# Fitting a helical minibinder to a Roadblock/LC7 domain

An exposed phenylalanine, a few valines and methionines, and a scattering of acidic side chains make for a mixed binding site. A partner has to cover the greasy parts while leaving the charges with water or something else to pair with. That is the problem posed by our target, a bacterial Roadblock/LC7 domain-containing protein.

The target sequence: MAVVTKVEQMNGVLRNLSHSSADIIGSAILTSDGFVVASMLPAELNEEMISAMAATLLGAGEQIANEVVKSSLEQAFVKAKEGYVFVNAITEHEVLLILTTSRVKLGLIFMEARKRSEELLKVL

The starting minibinder, 87 residues long: SQEEAIKEFKKQYKEIKEEFIALYDMPKKEAIKKSKKNIKKQEKILKKVREAVKKASPENLSEFLLLEFLHEKALMAFQSMLKRLKN

The predicted pose of the binder on its target:
Amino acid sequence: MAVVTKVEQMNGVLRNLSHSSADIIGSAILTSDGFVVASMLPAELNEEMISAMAATLLGAGEQIANEVVKSSLEQAFVKAKEGYVFVNAITEHEVLLILTTSRVKLGLIFMEARKRSEELLKVL
Amino acid sequence: SQEEAIKEFKKQYKEIKEEFIALYDMPKKEAIKKSKKNIKKQEKILKKVREAVKKASPENLSEFLLLEFLHEKALMAFQSMLKRLKN
Repeated sequence: MAVVTKVEQMNGVLRNLSHSSADIIGSAILTSDGFVVASMLPAELNEEMISAMAATLLGAGEQIANEVVKSSLEQAFVKAKEGYVFVNAITEHEVLLILTTSRVKLGLIFMEARKRSEELLKVL
Repeated sequence: SQEEAIKEFKKQYKEIKEEFIALYDMPKKEAIKKSKKNIKKQEKILKKVREAVKKASPENLSEFLLLEFLHEKALMAFQSMLKRLKN
């Protein structure tokens, strides 16, 4: 009987996410320290640098949420002219990163990020 | 040469990344043991990378700084995982 590894399950979730919209450029699962656990980022992107920068965004967001809102961060994102970077907490230790074009429907990405984070929570 | 050191640090980073990812599919007791071993390994590698940064030529400095950053992140990842597993 074959056992599906957690890494294979994580990769499956990322694949399903990428199939939900053509405006999803890529995605990854990171530790909160910015270490890449699973990735479906385009090969030309430096995933280690992107993940480290995403962890910095997460850390700043978590600080703001804790100090100002007195609550845990659920998500942060950067809107740039040509696209978005989303960072979504899965556990205290893992984060879902999503890169999109500027054409993405925000409602779709918020819904997909929530759905996939809930799925990943059961794996992690 | 510095170019050969860069290649070796990159290889070591790929290997340590594989070691970390494997922790997700290990029994807790084994994952703790592997995390402790890899923390010690990463501390030694990071010391060597930091020495290389100090002696880096101008054309290699940015690559050594990147490798230092990546190996620091790997060390932190194992330290955080060990703490998580012992919780």

Every structure here is modeled, and every verdict on binding is a prediction drawn from a model rather than a measurement. A script picks the edits, and each mutant is built on and compared with the baseline, the best design so far. The binder meets the target with its first and third helices.

## Helix 1 and the nonpolar patch

The first mutant is F20Y. The binder's F20 lies against the target's T31, on a strand, and F35, in a loop. When the edit is evaluated for binding, the predicted effect is neutral, and the baseline stays. Tyrosine keeps both contacts and also reaches the target's V37. The ring probably does the same job as before, with the hydroxyl simply tolerated.

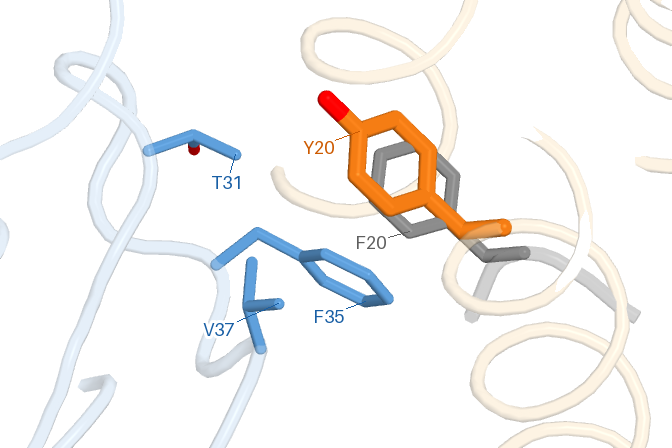
F20Y is shown with target residues T31, F35 and V37, with the old side chain in gray, the new one in orange and the target's residues in blue. Each close-up shows one of several predicted models, with close polar atoms joined by dashes; some don't hold up in repeat predictions, and the text doesn't count them.

Next is I21K, replacing an isoleucine that touches the target's V7 and V37. Adding it should make binding about the same, so it is not kept. The lysine holds on to V37 and loses V7, while the binder's Y24 picks up the target's M10. Lysine's long hydrocarbon stem may stand in for isoleucine while its charged tip stays in water.

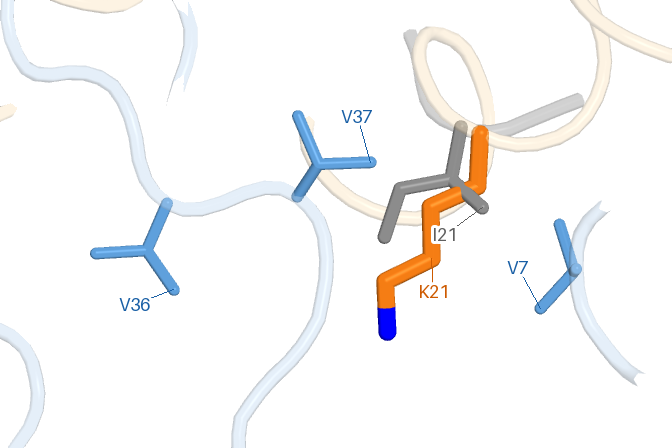
I21K is shown near the target's V7, V36 and V37.

F20Q returns to the ring that covers the target's T31 and F35. This mutant is probably far looser than the baseline and is dropped. The model cannot place it on the target with confidence, so there are no new contacts to read. Since tyrosine is accepted here, the likely trouble is trading a broad aromatic face for a flexible, polar amide.

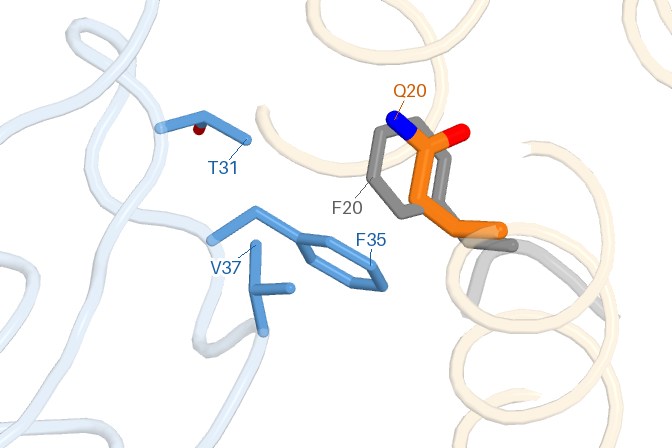
F20Q is shown with the target's T31, F35 and V37.

D25Y changes an aspartate that rests on the target's T5 and K6 and hydrogen bonds to the K6 backbone. The predicted call is strongly unfavorable, and the edit is discarded. No reliable bound arrangement emerges. A short carboxylate is well suited to accepting a backbone hydrogen bond, and a bulky tyrosine probably cannot reproduce that geometry.

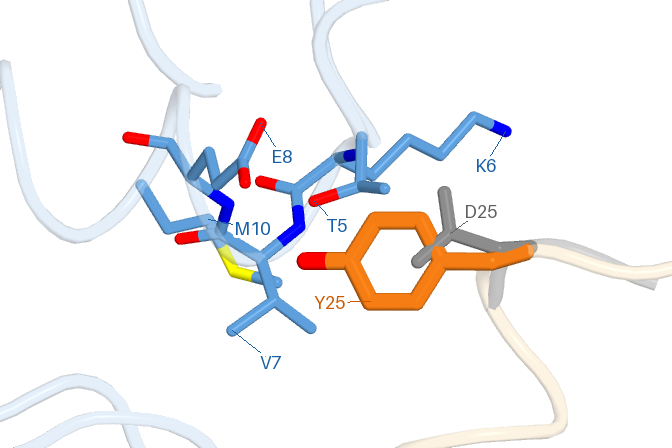
D25Y is laid onto the earlier design's pose, beside the target's T5, K6, V7, E8 and M10.

## Across helices 1 and 3

The next mutant combines F20Y, I21K, P58K and F69L. The binder's F20 touches the target's T31 and F35, and I21 touches V7 and V37. On helix 3, P58 has no consistent target contact and F69 leans on the target's A52. Together the edits should make binding tighter, and all four enter the baseline.

Y20 again adds V37, K21 now touches V7 alone, and Y24 gains M10. K58 stays clear of the target, and L69 only grazes A52. The first two edits were neutral separately, but no mutant isolates the other two, so the credit belongs to the set.

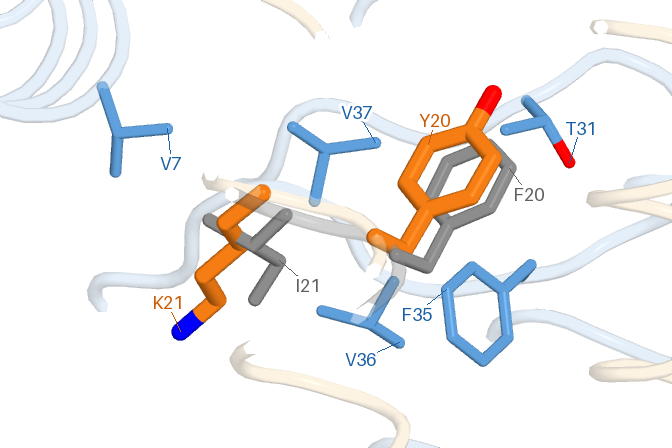
F20Y and I21K are shown with the target's V7, T31, F35, V36 and V37.

Y24Q replaces a binder tyrosine that contacts the target's K6, M10, V37 and L124 and hydrogen bonds to E94. The mutant probably binds far more loosely, and the baseline keeps its tyrosine. The model finds no convincing placement for it. Glutamine can form hydrogen bonds too, which suggests that the ring's reach and nonpolar surface are what is missed.

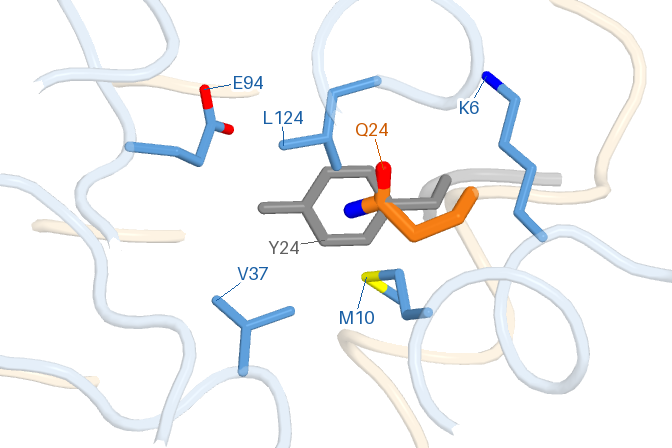
Y24Q is shown among the target's K6, M10, V37, E94 and L124.

## Helix 3 and the target's helix

L69I swaps the binder leucine that just brushes the target's A52 for its isomer. Its computed effect on binding is neutral, and leucine stays. Isoleucine makes no lasting contact with the target, so that light touch seems to be worth little.

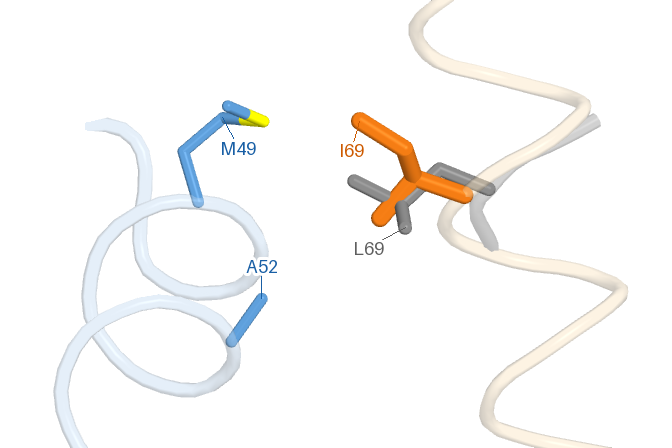
L69I is shown near the target's M49 and A52.

One turn along the binder's helix, L66M changes a leucine that sits against the target's M49. Binding should be much the same, and the edit is not taken up. Methionine keeps the M49 contact, and either flexible nonpolar side chain appears able to supply it.

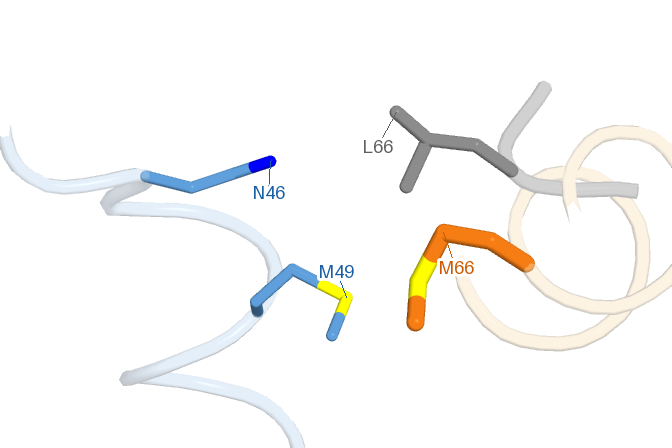
L66M is shown beside the target's N46 and M49.

## Around the target's D33 to F35 loop

Y20V, L66F, A74E and R84H arrive together. The binder's Y20 covers the target's T31, F35 and V37, L66 meets M49, and A74 meets F35. R84 lies against the target's H93 and forms a salt bridge with E94. The combination is probably far looser than the baseline, and none of it is kept.

V20 retains only F35, F66 still touches M49, and E74 puts a charge against the F35 ring. H84 touches and hydrogen bonds to H93 but has no salt bridge, and the binder's Y13 loses F35. Thinner nonpolar cover, a poorly placed acid and a lost ion pair are all plausible costs that this mutant cannot separate.

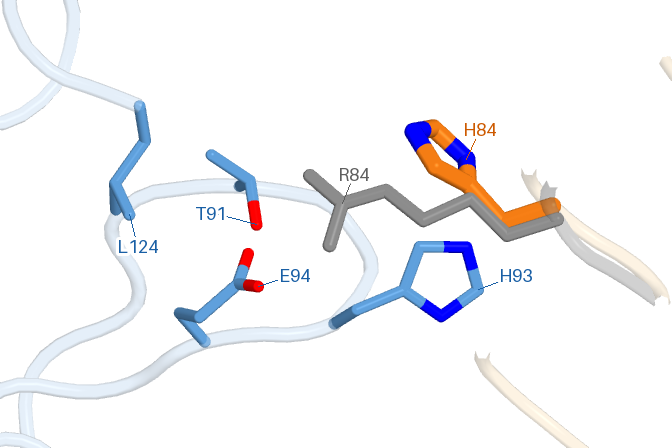
R84H is shown with the target's T91, H93, E94 and L124.

M76A shortens a binder methionine that rests on the target's D33. The prediction is favorable, and A76 joins the baseline. Alanine still touches D33, so the contacts do not explain the gain. Perhaps a smaller neighbor leaves the carboxylate better exposed to water, or alanine steadies the helix.

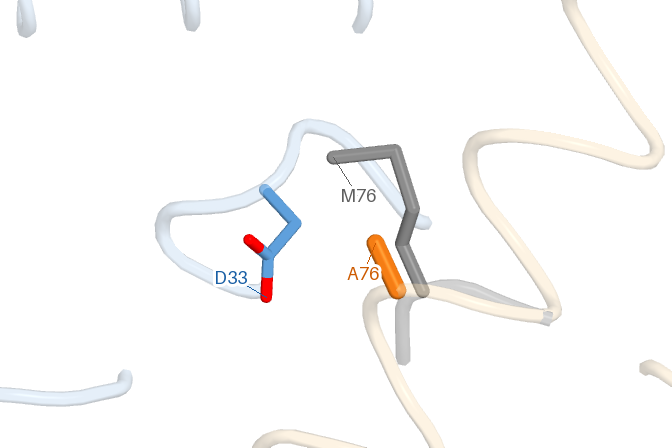
M76A is shown next to the target's D33.

Another mutant carries I16V, Y20M, L69D and R84G. In the baseline, I16 skims the target's F35, Y20 spans T31, F35 and V37, L69 grazes A52, and R84 engages H93 and E94. These edits should make binding weaker, so they are left behind.

V16 sits more fully against F35, but M20 touches F35 alone. D69 remains in faint contact with A52, and G84 loses both of the arginine's partners. The lost ring and salt bridge are reasonable suspects, though no single edit can be blamed.

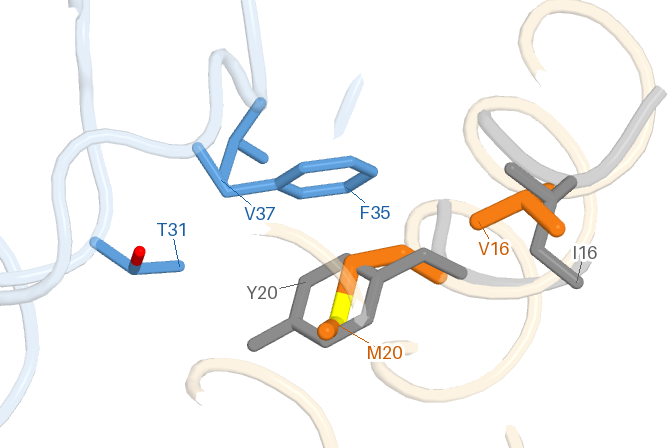
Y20M and I16V are shown with the target's T31, F35 and V37.

## The glutamates and their neighbors

L70A trims a binder leucine that presses on the target's E48. This mutant is probably far tighter than the baseline and takes its place. Alanine hardly reaches E48, so the gain comes with less contact at this position. A likely explanation is that leucine crowded the glutamate or screened it from water, without offering anything to pair with its charge.

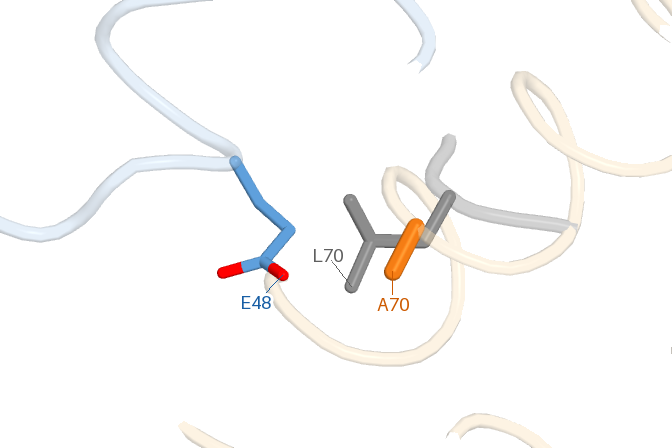
L70A is shown beside the target's E48.

Y24K replaces the binder tyrosine that touches the target's K6, M10, V37 and L124 and both touches and hydrogen bonds to E94. The predicted call is strongly unfavorable, and Y24 stays.

Lysine makes a salt bridge with E94 and keeps K6, but gives up M10, V37 and L124. Elsewhere, the binder's K17 gains V36, and Y20 and K21 gain V37, while K17 loses its salt bridge to E48 and K73 loses A52. As with glutamine, a polar group apparently cannot make up for the ring's packing.

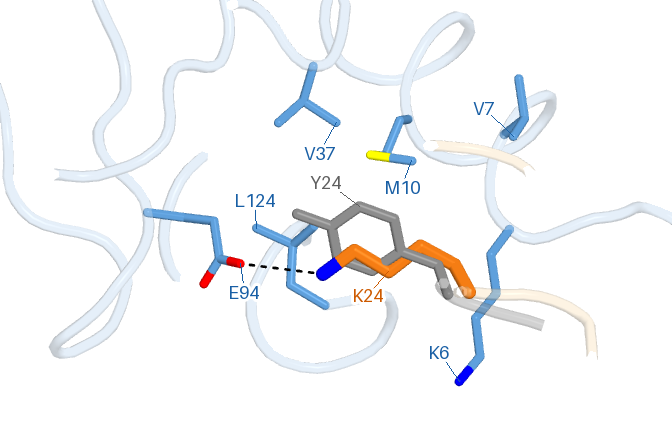
Y24K is shown among the target's K6, V7, M10, V37, E94 and L124.

The next mutant groups Y24N, L66E, A74L and R84M. These replace that same tyrosine along with the binder residues that meet the target's M49 (L66), F35 (A74), and H93 and E94 (R84). Binding should be far weaker, and the set is dropped. The model settles on no dependable complex. Losing Y24 could be enough, judging by the single edits there, but the other three may contribute.

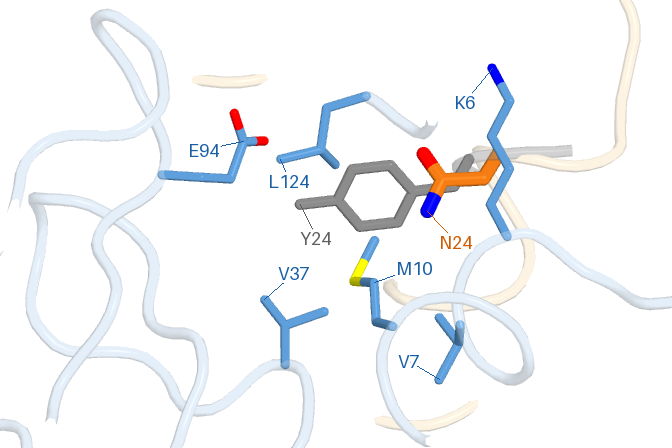
Y24N is laid onto the earlier design's pose, with the target's K6, V7, M10, V37, E94 and L124.

## The side chains surrounding F35

Y13R changes a helix 1 tyrosine that touches the target's F35 and E48. The mutant is probably looser than the baseline and is not kept. Arginine forms a salt bridge with E48 but leaves F35, while the binder's Y20 gains V37. The new ion pair seems to be worth less than the aromatic contact it replaces.

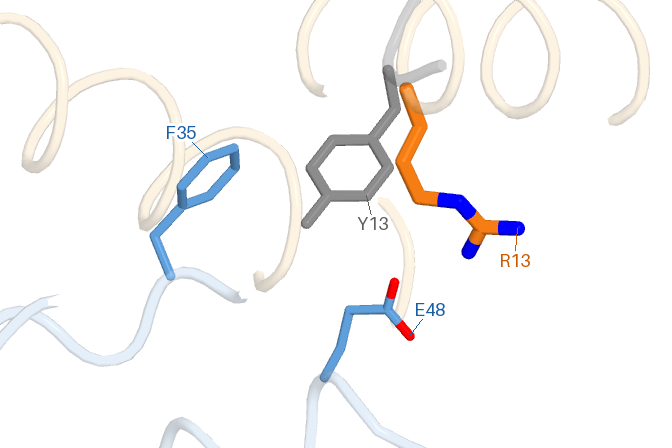
Y13R is shown with the target's F35 and E48.

A74Y enlarges a helix 3 alanine that sits against the target's F35. The computed effect is strongly unfavorable, so alanine remains. Tyrosine does touch F35, and the binder's D25 gains a hydrogen bond to the backbone of the target's V7. However, the binder's Y13 and K17 both lose F35, and K21 loses V7. The large ring probably pushes its neighbors out of place.

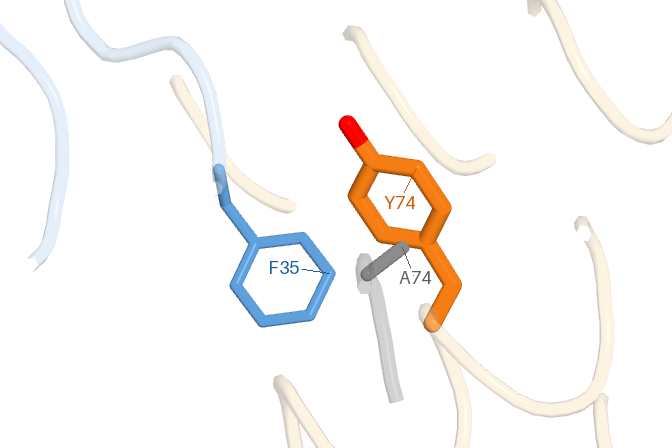
A74Y is shown against the target's F35.

A77D changes another binder alanine that touches the target's F35. Adding it should make binding far weaker, and it is not carried forward. Aspartate contacts the target's T31, D33 and F35 and hydrogen bonds to T31, but its negative charge lands close to that of D33. The binder also loses the K17 salt bridge to E47, the K21 contact with V7 and the Y24 contact with K6. Repulsion in a confined spot probably shifts the whole interface.

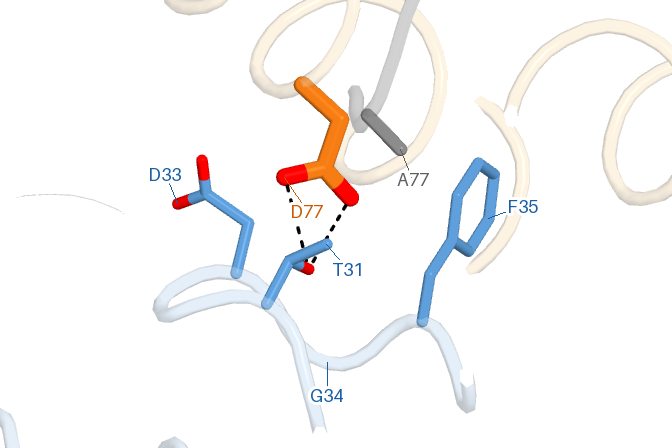
A77D is shown with the target's T31, D33, G34 and F35.

## What this target wants

The best design carries F20Y, I21K, P58K, F69L, L70A and M76A. It is predicted to bind far better than the starting design, with a confidently modeled interface.

Its sequence: SQEEAIKEFKKQYKEIKEEYKALYDMPKKEAIKKSKKNIKKQEKILKKVREAVKKASKENLSEFLLLELAHEKALAAFQSMLKRLKN

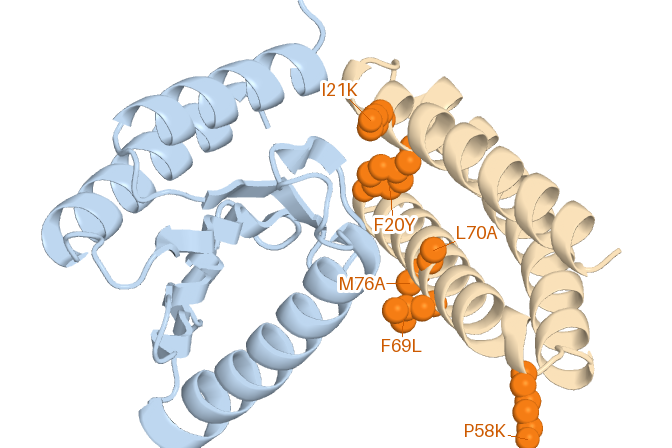
The final complex is shown with the target in pale blue, the binder in pale orange and the side chains that differ from the start as orange spheres.

The predictions favor aromatic rings along the binder's helix 1. Y13 and a tyrosine or phenylalanine at 20 cover the target's F35, while Y24 spans K6, M10, V37 and L124 and hydrogen bonds to E94. D25 is worth keeping for its bond to the K6 backbone. On helix 3 they favor small side chains, with alanine at 74 and 77 against the target's F35, and at 70 and 76 beside E48 and D33.

Polar contacts complete the modeled interface, although they are not tested individually. The binder's K17 pairs with the target's E47 and E48, R84 pairs with E94, and K73 and S80 hydrogen bond to D33, the former through the target's backbone. Positions 21, 66 and 69 tolerate the single swaps tried.

The predictions argue against giving up a ring at 13 or 24 for a salt bridge, replacing the rings at 20 or 24 with an amide, adding bulk at 25 or 74, and placing an acid at 77 beside the target's D33. They favor a binder that covers the nonpolar patch closely and gives the neighboring acids either a partner or some room.